Researcher: The target is a Rhodobacterales sarcosine oxidase gamma subunit family protein: MSDLKPLTPLGGDIARLDQIGVLRIAENPNLAIASLAARKGRSADVAQTVKAALQIELPQPGKSRRTVTHTVWWMGPDQWMLSAEHNAHELLADEVKAIVGDAASVTEQTDAWCCFEVSAHCEHGAASSEAALFALFERLCAVDVSQMVVEDATRTSIHHTGCFLIRKEDGFCVIGPRSSAGSLHHALVEVAGGLG

The starting nanobody, numbered sequentially like the target, is: QVQLQESGGGLVQAGGSLRLSCAASGSSLSGFIMDWDRQAPGKQRELVATIDTGDVMNYADSVKGRFTISRDNAKNTVYLQMNSLKPEDTAVYYCNAARLSFSGRFEDYWGQGTQVTVSS

A model of the two together, with the target as the first chain:
Amino acid sequence: MSDLKPLTPLGGDIARLDQIGVLRIAENPNLAIASLAARKGRSADVAQTVKAALQIELPQPGKSRRTVTHTVWWMGPDQWMLSAEHNAHELLADEVKAIVGDAASVTEQTDAWCCFEVSAHCEHGAASSEAALFALFERLCAVDVSQMVVEDATRTSIHHTGCFLIRKEDGFCVIGPRSSAGSLHHALVEVAGGLG
Amino acid sequence: QVQLQESGGGLVQAGGSLRLSCAASGSSLSGFIMDWDRQAPGKQRELVATIDTGDVMNYADSVKGRFTISRDNAKNTVYLQMNSLKPEDTAVYYCNAARLSFSGRFEDYWGQGTQVTVSS
């Protein structure tokens, strides 16, 4: 008999959660992801329909937006990514395509990406926890993360892997190619272990 | 949802040993990071030991080599074996379980704590 199980981007049965000093690094395999590319001259129509249906504004360059149910971040001119909880939105790309119709190209992206949530164990006060997060990313990428505010979303490179970095209230989300999940995870954990 | 109960604290002479237990109900611990923290009177709570979902263990420098964290998923219990105890180990010891919510935020669950007192 066969026992079919979905594997996380790191190839495990359950999400990998790591604690290294005060830093917590978590694989988040529970996202449905779709890309959205407005067709020429149609960006206003796309923004209108997305706002009407999902109650979310399409973000400007360098930004993300979030509701209780959806996150959107800017990818490039007239291009965005959307994510939602996979269990609630298993067919996210189809849902988004129904909303925008012929105004945009919508592509299923769930299996193209991995996501790591990075935060700090906060029993020593928020300033100490924030310092550990900033120290980690200063060693991982060229972005000065101390200048990022909540909802900032930027492209960067972590050990030669192109990824998105999104500032959240309690930390950062790193979104990279699924095929690079092992190398991104290794970079996060190895550098966190060296901060000691 | 997850409830944690510490036990095994008490009074012990310096150089002695204690084993703390943290029993969980309401959910399996296999998908959680498990921590032991401690708080001495008038001091900030400090992280003592962790065991992550891959069973990788980490310790504060002040306890390394003397304390051992372990987990028994079949009993849904986490342990802290404390050897070569010193008076400075006197504190309330807390168990914590942490997992990632659907929204990508860590959720922490804390026990009520157990007192450890090391006399000289």

Modeller: Every structure and effect on binding here is computed rather than measured.

Researcher: The first mutant has glutamine in place of binder Asp52, which salt-bridges target Arg16 beside Asp18, and glutamate in place of Phe106, which rests on target Arg24, Ala26 and Ser119. Is affinity likely to rise or fall?

Modeller: It is predicted to fall sharply, with no reliable binding pose. Losing an ion pair and an aromatic contact could both contribute.

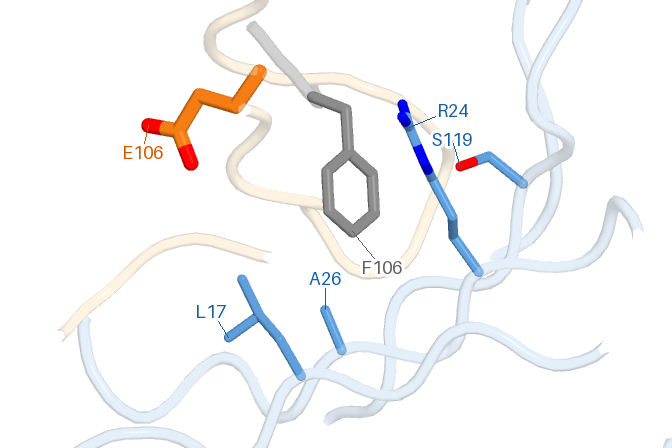
Glutamate in place of Phe106, overlaid on the starting pose near target Arg24 and Ala26, with old side chain gray, new orange and target blue. Throughout, dashed lines are the polar contacts of just the one model drawn; some don't hold up in repeat predictions, and the text doesn't count them.

Researcher: Take methionine in place of Ile33, which touches target Leu17 and Gln19, and glutamate in place of Asp35, which salt-bridges target Arg24. Does this bind less well?

Modeller: Yes, far less well in the prediction, and no dependable pose emerges. Both keep their chemical character, so the extra length may fit poorly.

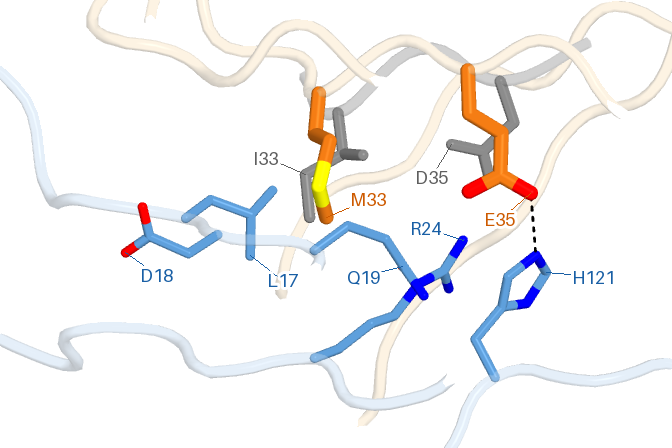
Methionine in place of Ile33 and glutamate in place of Asp35, near target Leu17, Gln19 and Arg24.

Researcher: Next, arginine in place of Gly104, which grazes target Asn28, Glu117 and Lys168, and aspartate in place of Arg105, which grazes target Asp170. True or false: binding loosens.

Modeller: True, predicted binding is far looser and the placement uncertain. Arginine may crowd the CDR3 loop, and aspartate could repel target Asp170.

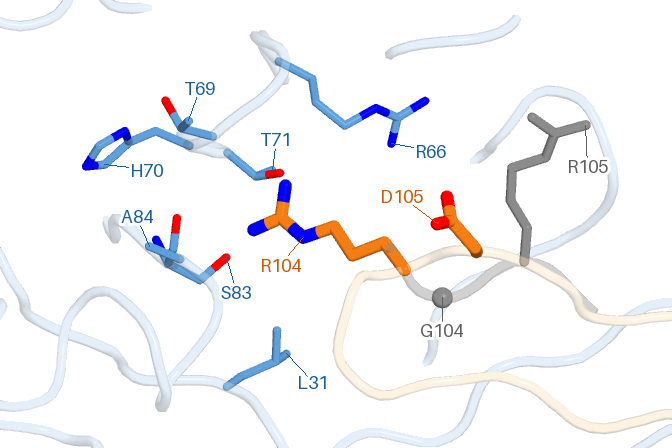
Arginine in place of Gly104 and aspartate in place of Arg105, overlaid near target Arg66 and His70.

Researcher: Consider glutamine in place of Thr50, which touches target Gln19, and lysine in place of Phe102, which lies against target Asn30 and Glu85. Is the association weakened or strengthened?

Modeller: Greatly weakened, by prediction, with no trustworthy pose. Lysine might have paired with target Glu85, but a nearby opposite charge guarantees nothing.

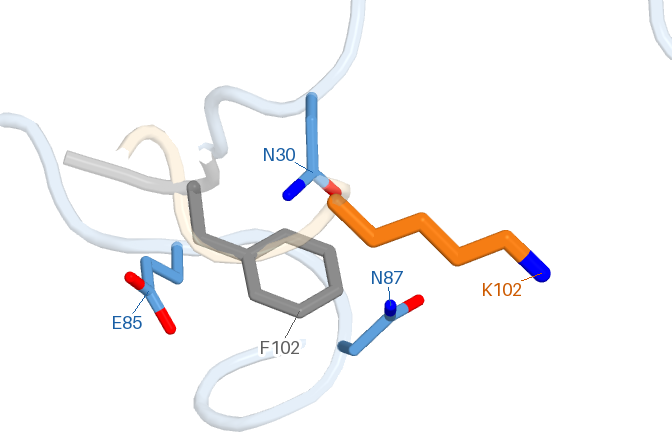
Lysine in place of Phe102, overlaid near target Asn30 and Glu85.

Researcher: Would alanine in place of Gly54, which brushes target Arg16, help or hurt alongside arginine in place of Gly104?

Modeller: The pair is predicted to hurt badly, leaving no settled pose. Glycine permits backbone angles other residues resist, so either loop could be strained.

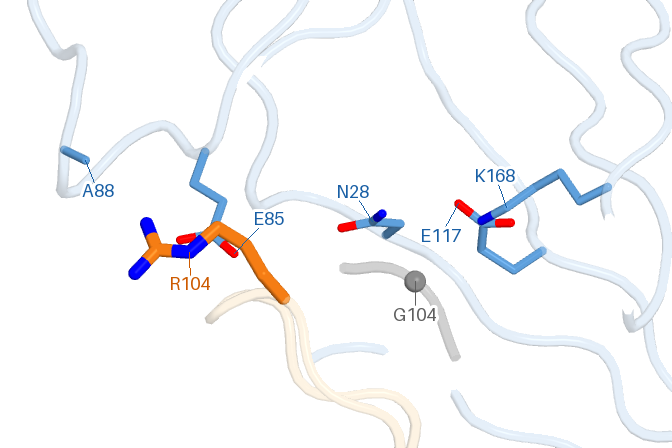
Arginine in place of Gly104, overlaid near target Asn28, Glu117 and Lys168.

Researcher: Assess aspartate in place of Ile33, beside target Leu17, with tyrosine in place of Asn58, which hydrogen-bonds to the backbone of target Gln19.

Modeller: A large affinity loss is predicted, without a credible pose. Charge against leucine is probably costly, and tyrosine may forfeit the hydrogen bond.

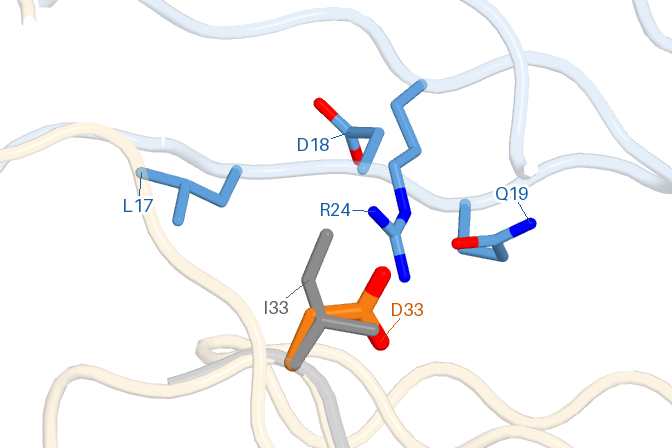
Aspartate in place of Ile33, overlaid near target Leu17 and Gln19.

Researcher: Now arginine in place of Ser30, which grazes target Ile14, and leucine in place of Phe32, which has no steady contact. Does this bind less well?

Modeller: No, it is predicted to bind better and becomes the current lead. Arg30 salt-bridges target Asp13 and leans on Ile14, while Leu32 brushes target Leu17. This wider CDR1 contact may outweigh a lost hydrogen bond between binder Asp37 and target His121.

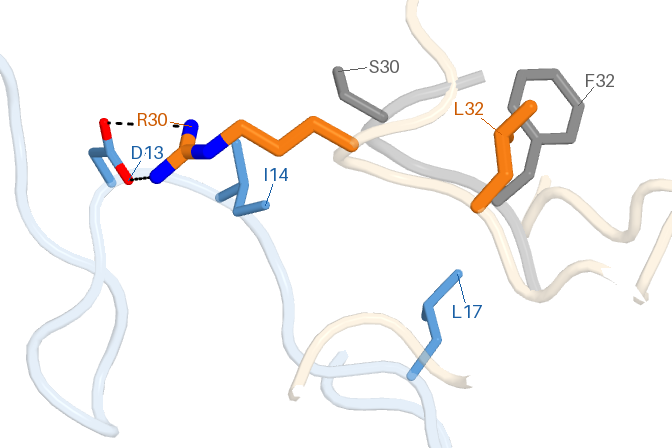
Arginine in place of Ser30 and leucine in place of Phe32, with target Asp13, Ile14 and Leu17.

Researcher: The current lead gets arginine in place of Gly104 and tyrosine in place of Phe106, which now covers target Leu17, Arg24 and Ala26. True or false: it binds less tightly.

Modeller: True, far less tightly as modelled, with no convincing pose. Tyrosine adds only a hydroxyl, but the arginine prevents judging it separately.

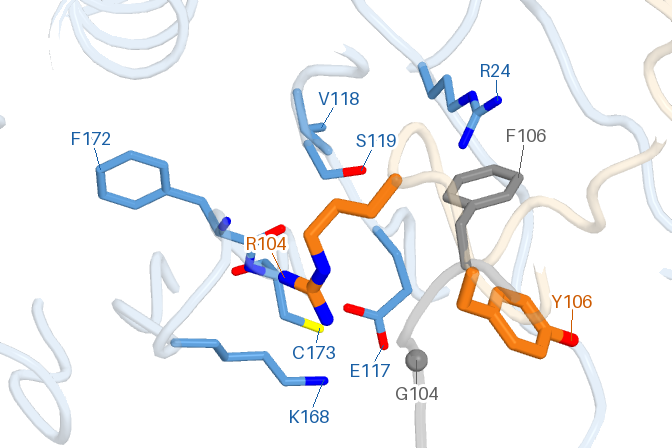
Tyrosine in place of Phe106 and arginine in place of Gly104, overlaid near target Arg24, Glu117 and Lys168.

Researcher: Combine tyrosine in place of Phe106 with tyrosine in place of Thr53, which touches target Leu17 and hydrogen-bonds to its backbone. Weaker or stronger?

Modeller: Much weaker in the prediction, with the placement unresolved. A bulky ring at 53 could disrupt the close approach of the two backbones.

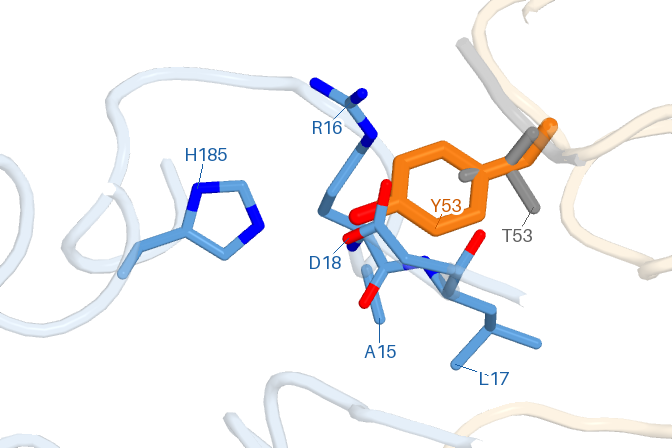
Tyrosine in place of Thr53, overlaid near target Arg16 and Leu17.

Researcher: Try alanine in place of Arg30, the partner of target Asp13, and valine in place of Phe102, now touching target Leu31, Ala84 and Glu85 and backbone-bonded to Asn28. Help or hurt?

Modeller: Neither, really; predicted binding holds, and the current lead stays. Ala30 only grazes target Ile14, and Val102 target Glu85. Shifted contacts may compensate: binder Arg105 switches from target Asp170 to Glu169, and binder Asp52 gains a salt bridge to target Arg16.

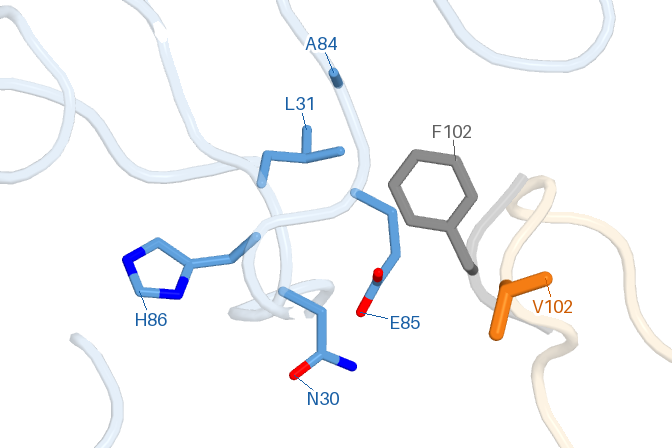
Valine in place of Phe102, with target Leu31, Ala84 and Glu85.

Researcher: Assess glutamate in place of Val56, which skims target Arg16, with serine in place of Phe106, the ring over target Ala26.

Modeller: Affinity is expected to drop steeply, and no reliable pose remains. Serine probably cannot cover the surface the ring did, though glutamate may share the blame.

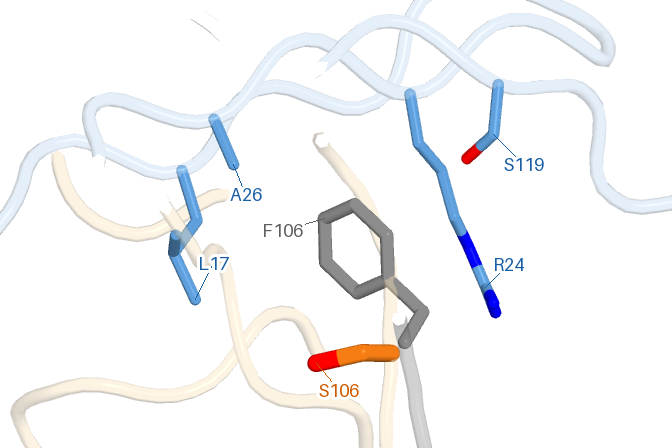
Serine in place of Phe106, overlaid near target Leu17, Arg24 and Ala26.

Researcher: What about leucine in place of Ile33, against target Leu17 and Gln19, and asparagine in place of Phe102, against target Leu31, Ala84 and Glu85? Does it bind less well?

Modeller: No, predicted binding improves, making this the current lead. Leu33 additionally reaches target Asp18 and Arg24, while Asn102 still meets target Glu85. The backbone bond to target Lys168 passes from binder Ser103 to Gly104. Leucine's branching may fit better, though neither mutation is isolated.

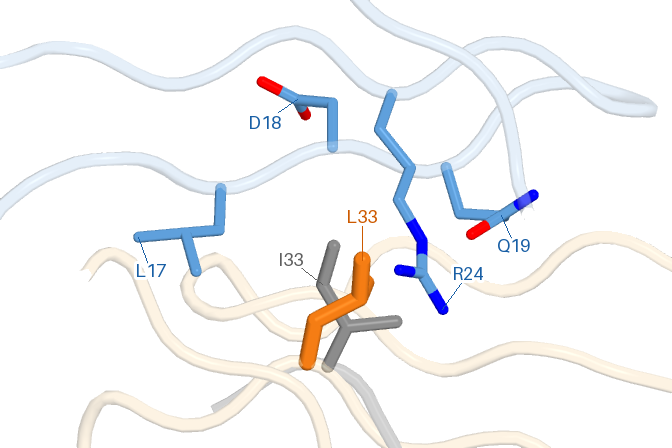
Leucine in place of Ile33, with target Leu17, Asp18, Gln19 and Arg24.

Researcher: Next, leucine in place of Asp35, now only grazing target Gln19, Arg24 and His121, and serine in place of Thr53, which bonds to the backbones of target Ala15 and Leu17. True or false: binding loosens.

Modeller: True, it is predicted to loosen. Leu35 makes little contact, and Ser53 keeps a bond to target Leu17 but loses the backbone pairing and the Ala15 bond. Threonine's methyl may hold that arrangement in position.

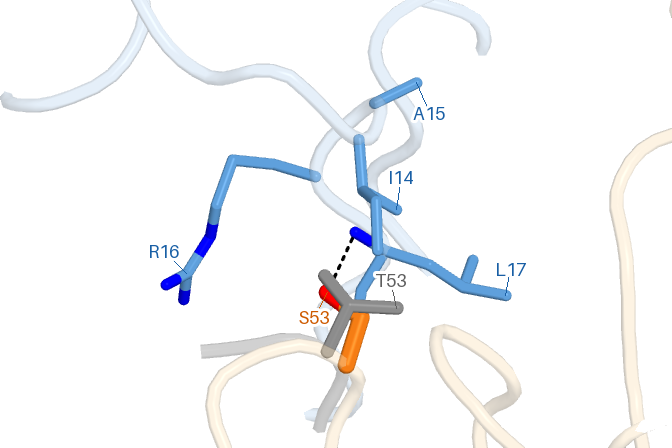
Serine in place of Thr53, with target Ala15, Arg16 and Leu17.

Researcher: Take isoleucine in place of Thr50, now barely reaching target Gln19, and serine in place of Asp52, which salt-bridges target Arg16 close to Asp18. Weaker or stronger?

Modeller: Stronger, by prediction, and this becomes the current lead. Ile50 rests on target Gln19, and Ser52 on target Asp18. Better packing and relief of charge repulsion may outweigh the lost salt bridge. Elsewhere, binder Gln44 meets target His124, while binder Gly104 and Trp110 release target Lys168 and Glu123, respectively.

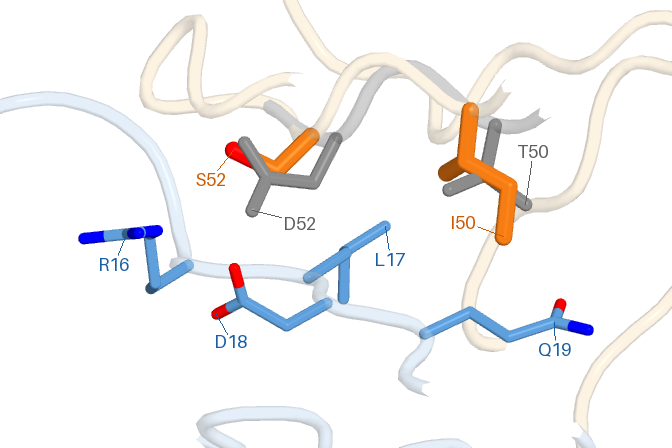
Serine in place of Asp52 and isoleucine in place of Thr50, with target Arg16, Asp18 and Gln19.

Researcher: Would alanine in place of Thr53, bonded to target Ala15 and Leu17, help or hurt alongside methionine in place of Arg99, which brushes target Leu17?

Modeller: They hurt predicted binding greatly. Ala53 retains the backbone pairing with target Leu17, and Met99 still only brushes that residue. Losing threonine's side-chain hydrogen bonds is a plausible cause.

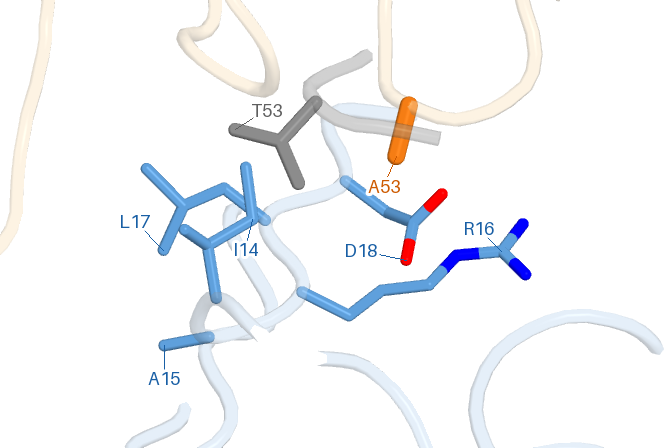
Alanine in place of Thr53, with target Ala15, Arg16 and Leu17.

Researcher: Assess phenylalanine in place of Val56, at the edge of target Arg16, with arginine in place of Gly104, beside target Lys168.

Modeller: A large loss is predicted, with no dependable pose. Both add bulk where contact was light, so crowding is possible.

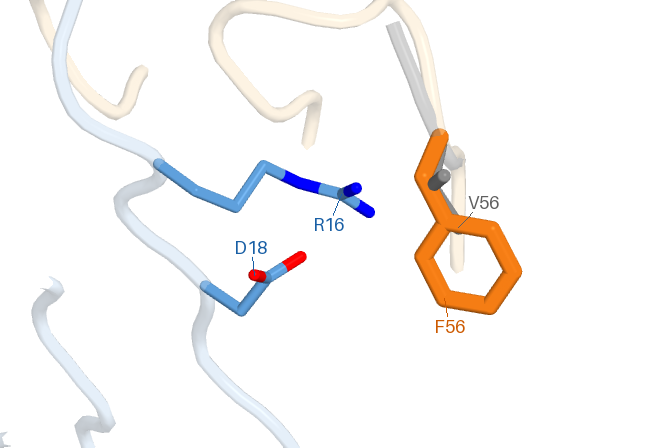
Phenylalanine in place of Val56, overlaid near target Arg16 and Asp18.

Researcher: Consider proline in place of Gly31, which skims target Ile14 and Leu17, again with arginine in place of Gly104. Does this bind less well?

Modeller: Yes, far less well as computed, and the pose is uncertain. Proline may distort CDR1, but every mutant carrying Arg104 fares this way, making it the common suspect.

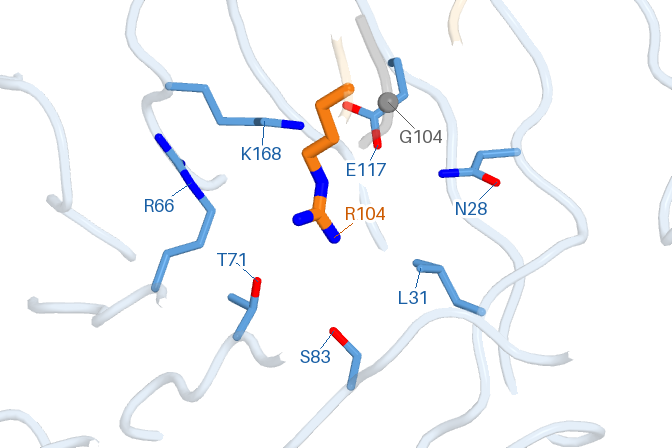
Arginine in place of Gly104, overlaid near target Asn28, Glu117 and Lys168.

Researcher: Which design is best overall?

Modeller: The current lead, with Arg30, Leu32, Leu33, Ile50, Ser52 and Asn102, has a confident modelled interface and far better predicted binding than the start. Its sequence is: QVQLQESGGGLVQAGGSLRLSCAASGSSLRGLLMDWDRQAPGKQRELVAIISTGDVMNYADSVKGRFTISRDNAKNTVYLQMNSLKPEDTAVYYCNAARLSNSGRFEDYWGQGTQVTVSS

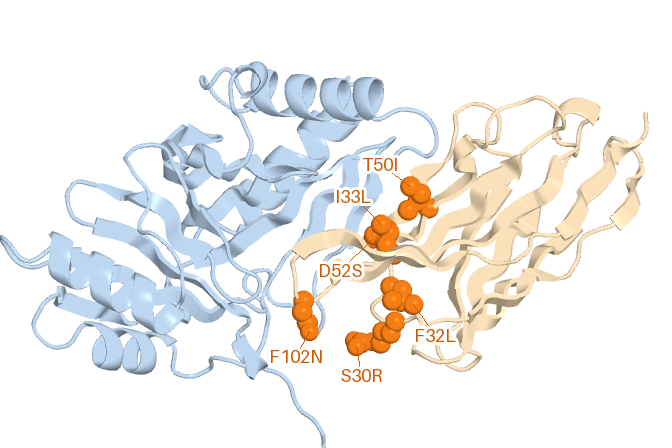
The final complex, target pale blue and binder pale orange, with changed side chains as orange spheres.

Researcher: What does this target want from a binder?

Modeller: The predictions favor close packing along the target strand from Leu17 to Gln19: branched hydrophobic binder residues at 33 and 50, small neutral serine at 52, and Thr53 bonding to the backbone. Binder Leu100 and Phe106 cover the area around target Ala26. Binder Arg30, Arg105 and Asp108 pair with target Asp13, Asp170 and Arg24, respectively, although Arg30 and the ring at 102 appear replaceable.

They disfavor arginine at 104, replacing Thr53 or Phe106, and charge at 33. Because mutations always come in pairs, each single-position preference remains an inference.